Biochemist: A loop tryptophan sits just ahead of the Cys-x-x-Cys motif in our target, a TlpA family protein disulfide reductase from Trueperella sp. What can a nanobody make of that site?

The target sequence is: GDAPPPEVGQPAPEFSVLDIDGNPVVLDRLDGPTWLIFNATWCSACRAETPDIQAVQDARGDEFNLVSVWVNEPRDVVQGYVDRMGLDYVHVVDSTAEIASTYRTMGVPSHYFIDSDGVLQEIYVGGLSQAQMNEKLDALN

The starting nanobody is: QVQLQESGGGLVQAGGSLRLSCAASGSIPSNYAAGWYRQAPGKQREFVAISFDDVRYYAGSVKGRFTISRDNAKNTVYLQMNSLEPEDTAVYYCNVGTEPGFYWGQGTQVTVSA

Folding the sequences together gives this model.
């Protein structure tokens, strides 16, 4: 691809898009740490961790920016899932997988933990427990 | 690794039908999403159809004319295209999304003449 692959210790690859509600999301303009998640509504591991993601957002959402990227599926499918599950964090619909390609995302779910300077601190492929989510967010301080 | 190979494209007159096939080689996990996208000259790639579990979803411009289906025993995804119009002219891409990875085919040309 045109951009270098993501690497821990390097700036996270940038993107500038509209979220599912039409609000701009410009990654390098977010203040504070960012928890960036690539997932899909059909993905079993993604579904299993989603309630825990929402719980962490409810408890600690003032400490970080949470951005969920839904890979390779249409907006209406994603919107239905987000509404049904009550997910009230930022959702980006990556219907042609352009953002996922930039991040060289190998699978879902994939978690990227980005510090307040925009530097990738951890890449984790697979589902996380709530305890693991909290540990990784704590490490961004 | 999964490799995807589309077939079934070609030249057809308006009102005609084509069936696209997308054969996957390699090991595909049991839970996956399969879809079709298309790109006409000078346009952005656009969604056509997606299938996962019991869900089948279509772009408004093709609903009622196109049908996505799967044969999991053959690792093959199909797009049945009926009542084709010149506006359906495009390169059609198969896509398969799995938890370990996302895969695209190289595309097959569909040309619909008036």

Structural biologist: Every structure and binding outcome here comes from prediction, not measurement. The starting design has no reliable pose, and each mutant is compared with the running best. Numbering runs sequentially along each chain, without an antibody scheme.

Biochemist: What does E99D do in the nanobody's CDR3?

Structural biologist: It is predicted to weaken binding. Aspartate keeps the charge on a shorter side chain, but neither version docks convincingly, so contacts cannot explain the difference.

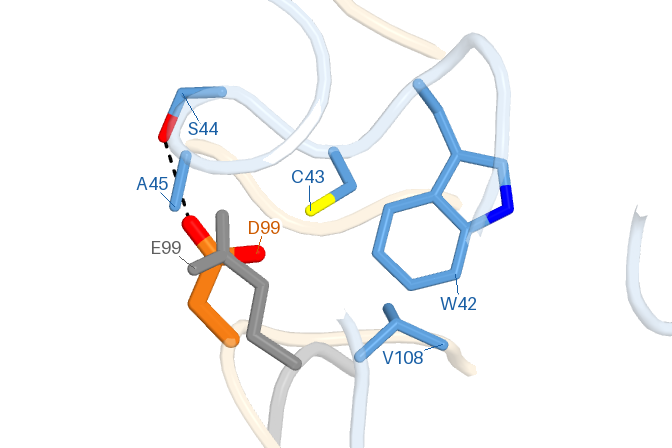
E99D near target Trp42, Ser44 and Ala45, with the old side chain gray, the new one orange and target residues blue. Only one of the repeated predictions is pictured each time, with dashes for its possible hydrogen bonds; the text follows the consensus of the predictions, so the two can differ.

Biochemist: And G101S, in the same loop?

Structural biologist: The predicted effect is negative. Serine allows fewer backbone conformations than glycine, but with the pose still uncertain, that is only a possible cause.

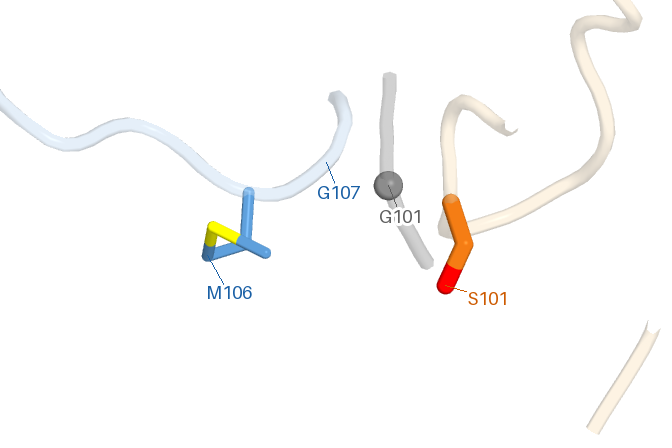
G101S beside target Met106 and Gly107.

Biochemist: What about a positive charge in CDR3, with T98R?

Structural biologist: That mutant is predicted to bind worse. A long, charged side chain replaces a compact polar one, and there is no dependable interface to interpret.

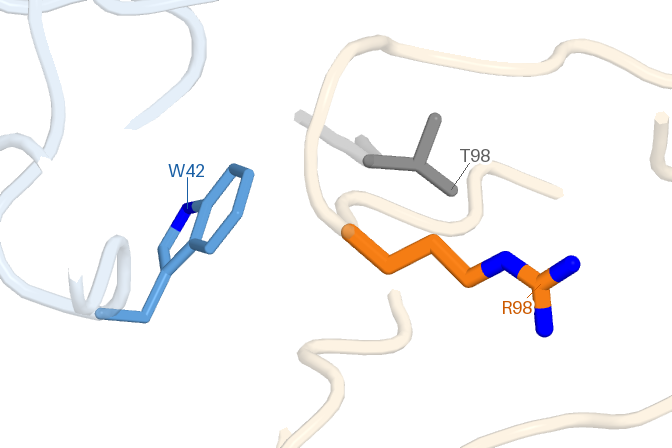
T98R with target Trp42.

Biochemist: Does a hydrophobic residue there, T98L, behave differently?

Structural biologist: It is also a predicted loss, again without a trustworthy pose to explain it. The starting design remains the running best.

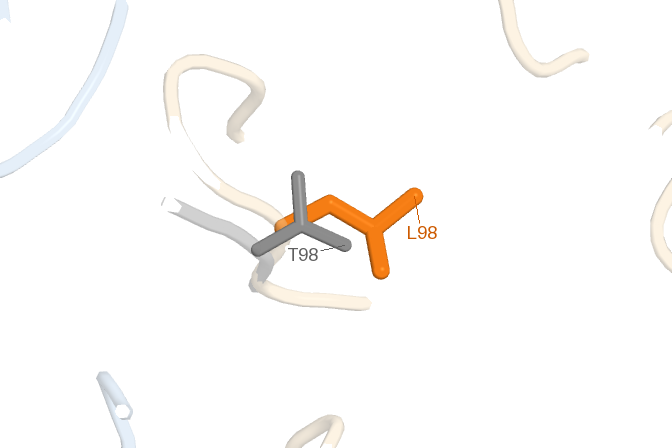
T98L with the old binder laid onto the new pose, and no target residue near enough to draw.

Biochemist: How does Y32N fare, in CDR1?

Structural biologist: It is predicted to strengthen binding, and becomes the running best. A credible pose now appears, although the nanobody's Asn32 only grazes target Trp42. I would infer that the bulky tyrosine hinders this arrangement, or that asparagine favors a suitable loop shape.

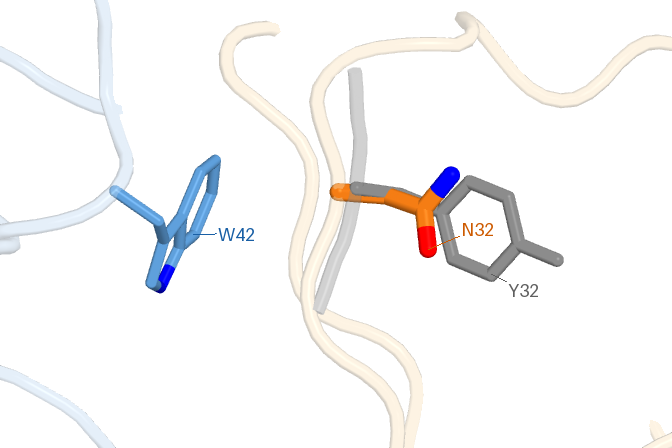
Y32N beside target Trp42.

Biochemist: Next door in CDR1, what happens with N31S?

Structural biologist: A large predicted loss. The nanobody's Asn31 rests against target Trp42 and hydrogen-bonds to the backbone of Trp42 and Ser44, as well as the Ser44 side chain. With serine, the pose becomes unreliable. It is polar, but probably too short to span those partners.

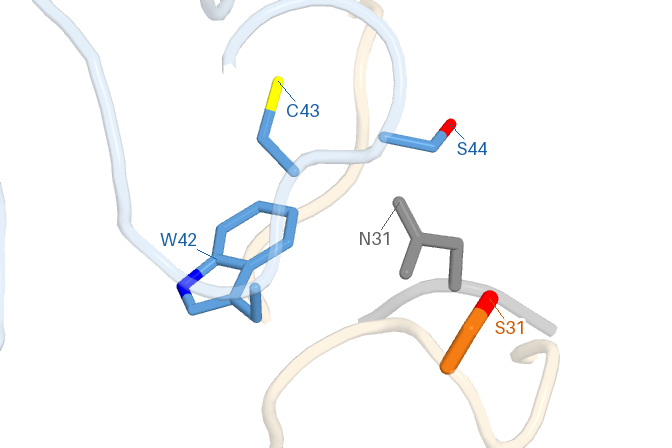
N31S with target Trp42, Cys43 and Ser44.

Biochemist: Back in CDR3, what is the effect of F102A?

Structural biologist: It is predicted to be very harmful. The nanobody's Phe102 lies against target Trp42, Val71, Asn72, Gly107 and Val108, a largely nonpolar patch. Alanine leaves no convincing pose, presumably because a methyl group cannot cover what the ring does.

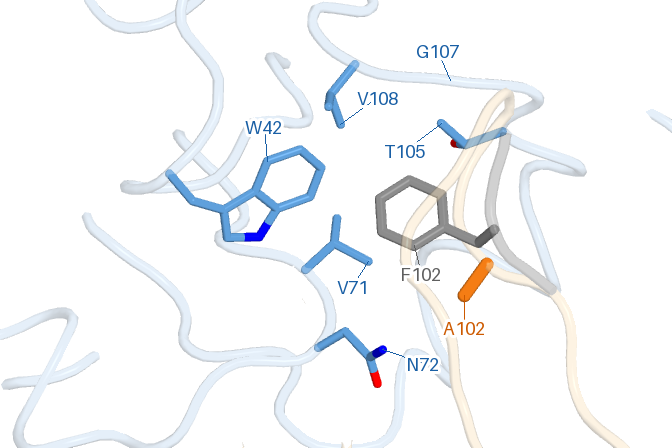
F102A laid onto the earlier design's pose, with target Trp42, Val71, Asn72 and Val108.

Biochemist: And N31L, which keeps roughly the size of asparagine?

Structural biologist: It is predicted to bind far worse, and the pose is no longer dependable. Leucine cannot make the amide's hydrogen bonds to target Trp42 and Ser44. Together with the serine result, this suggests that the position needs both reach and polarity.

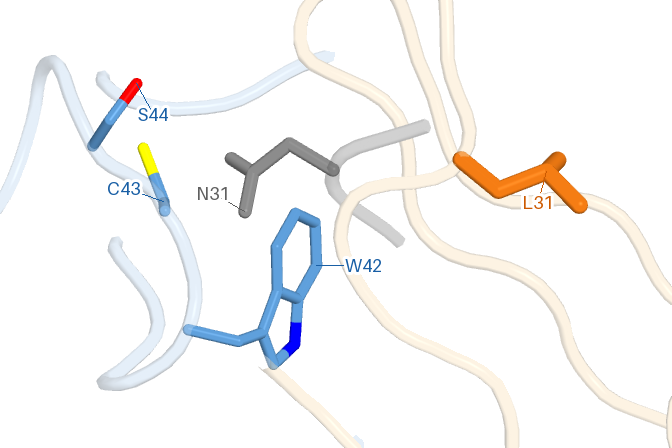
N31L with target Trp42, Cys43 and Ser44.

Biochemist: What does T98A do to the running best?

Structural biologist: The predicted effect is strongly negative, with no reliable pose left. The nanobody's Thr98 only brushes target Trp42, Gly107 and Val108, which hardly explains so much. Since arginine and leucine are also predicted losses, though in the starting design, threonine may help shape CDR3.

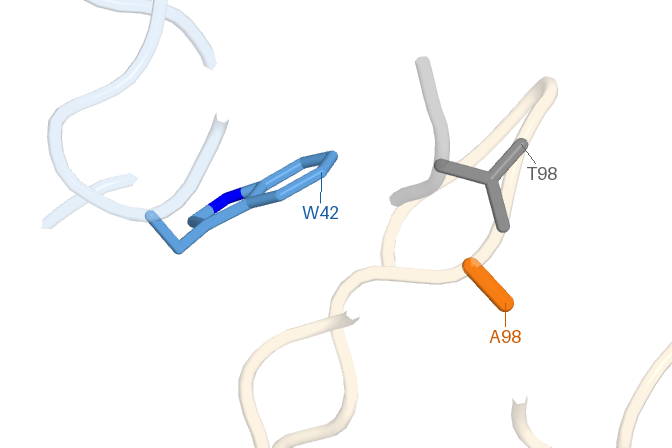
T98A near target Trp42.

Biochemist: How about P100L, further along CDR3?

Structural biologist: It is predicted to strengthen binding greatly, and joins Y32N in the running best. Proline and leucine both merely skim target Met106 and Gly107, and the nanobody's framework Tyr37 actually loses a hydrogen bond and packing with target Asn72. The contacts don't account for the gain; perhaps removing proline's ring frees the loop to settle better.

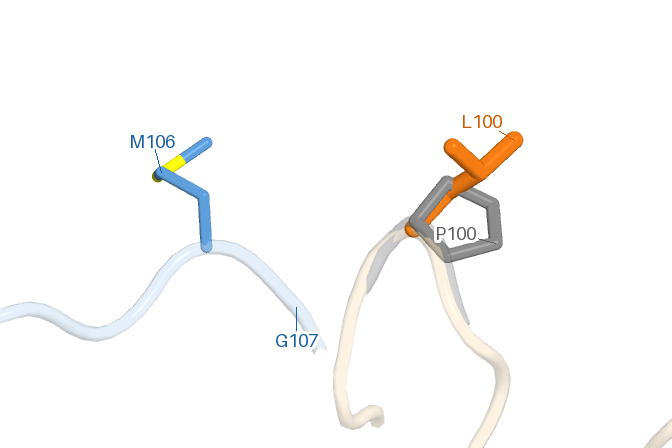
P100L beside target Met106 and Gly107.

Biochemist: What comes of G97S, near the base of that loop?

Structural biologist: A predicted gain, and it is carried forward. The glycine scarcely reaches target Trp42, whereas serine packs against it and hydrogen-bonds to target Asn72. A small polar group seems to suit the space between the ring and the amide. Nearby, the nanobody's Asn95 gives up its hydrogen bond to Asn72, and its Phe102 trades contact with Trp42 and Asn72 for target Thr105.

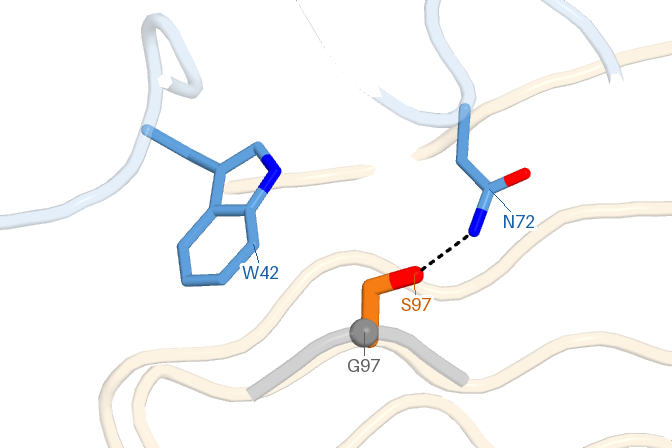
G97S with target Trp42 and Asn72.

Biochemist: And a longer side chain there, S97M?

Structural biologist: That is predicted to weaken binding. Methionine lies against target Trp42, Val71 and Asn72, but lacks serine's hydrogen bond. The nanobody's Tyr37 shifts from target Ser95 and Thr96 toward Asn72, and its Ile50 leaves target Glu73. The extra bulk may be nudging the framework out of place.

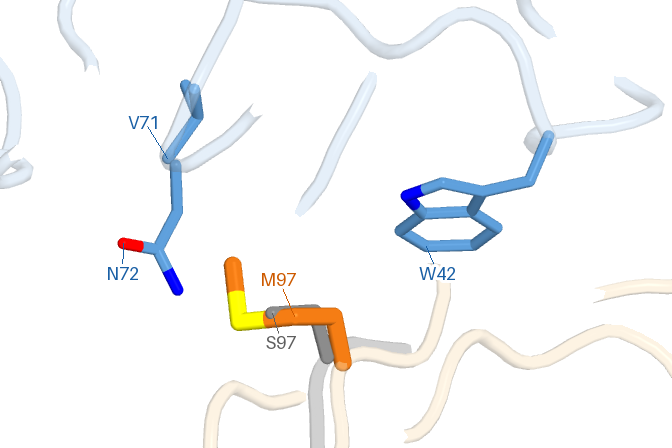
S97M with target Trp42, Val71 and Asn72.

Biochemist: Over in CDR2, what does F52I do?

Structural biologist: It is predicted to be harmful. Isoleucine keeps phenylalanine's contacts with target Trp42 and Val77 and adds Glu73. The nanobody's Asn95 regains its bond to target Asn72, but its Asn31 and Tyr37 lose hydrogen bonds to the backbone of target Ser44 and Ser95, respectively, and its Ile50 parts from Glu73. A flat ring probably seats the nanobody better than a branched chain.

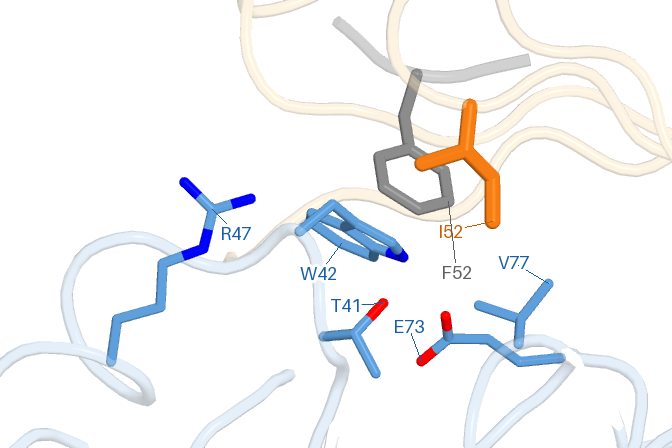
F52I with target Trp42, Glu73 and Val77.

Biochemist: What about L100M in CDR3?

Structural biologist: It is predicted to be harmless, with no real gain either, so leucine stays. Methionine makes the same glancing contact with target Met106 and Gly107, suggesting that this side chain contributes little.

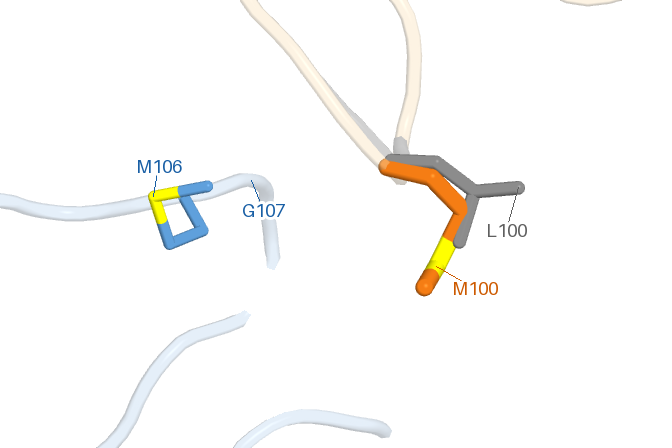
L100M beside target Met106 and Gly107.

Biochemist: How does S97L compare with the running best?

Structural biologist: It is predicted to bind much worse. Leucine meets target Trp42, Val71 and Val108 but forfeits serine's hydrogen bond to Asn72. The nanobody's Tyr37 and Asn95 gain bonds to that residue, yet Tyr37 loses its hold on the Asn72 backbone, Asn31 on the target's Ser44 backbone, and Ile50 on target Glu73. As with methionine, bulk seems to disturb the surrounding fit, perhaps more because leucine's branch is less accommodating.

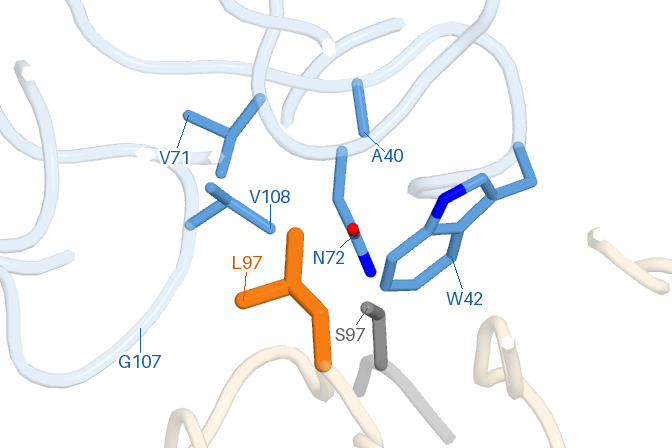
S97L with target Trp42, Val71, Asn72 and Val108.

Biochemist: And a large aromatic in CDR3, L100W?

Structural biologist: Predicted binding is essentially unchanged, and leucine stays. Even tryptophan only skims target Met106 and Gly107. Three different side chains doing equally well supports the idea that the earlier gain comes from losing proline.

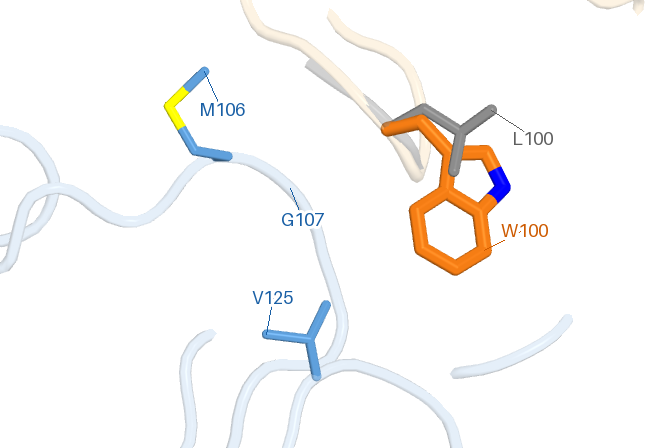
L100W with target Met106, Gly107 and Val125.

Biochemist: Which design comes out best overall?

Structural biologist: The one carrying Y32N, P100L and G97S. It is predicted to bind far better than the start, with a confidently modelled interface.

Its sequence is: QVQLQESGGGLVQAGGSLRLSCAASGSIPSNNAAGWYRQAPGKQREFVAISFDDVRYYAGSVKGRFTISRDNAKNTVYLQMNSLEPEDTAVYYCNVSTELGFYWGQGTQVTVSA

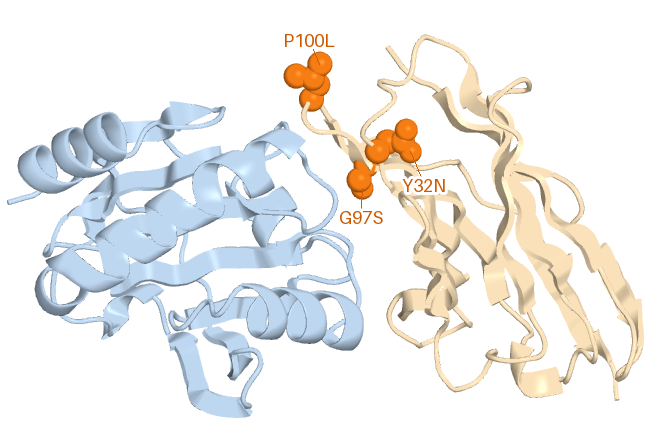
The final complex, with the target pale blue, the nanobody pale orange and side chains that differ from the start as orange spheres.

Biochemist: So what does this target want from a binder?

Structural biologist: The predictions favor surrounding target Trp42, here with the nanobody's Asn31, Ala33, Phe52 and Ser97. Position 31 suits an amide that reaches the target backbone, 52 an aromatic ring, and 97 a small hydroxyl that bonds to target Asn72. The nanobody's Phe102 supplies a broad hydrophobic face for target Val71, Thr105, Gly107 and Val108. Its Glu99 hydrogen-bonds to the backbone of target Ser44 and Ala45, while its Glu99 and Gly101 pair backbone to backbone with target Val108 and Met106.

Other modelled contacts are untested by substitution. The nanobody's Asp53 forms a salt bridge with target Arg47, and its Tyr57 hydrogen-bonds to target Asp76. Its Phe47, Ile50 and Tyr57 cover target Pro74, and its Tyr37 and Arg45 lie against target Thr96.

In the nanobody, the predictions also favor keeping Thr98 and avoiding tyrosine at 32, proline at 100 and bulky hydrophobic residues at 97. Above all, they disfavor extra packing that comes at the cost of well-placed hydrogen bonds.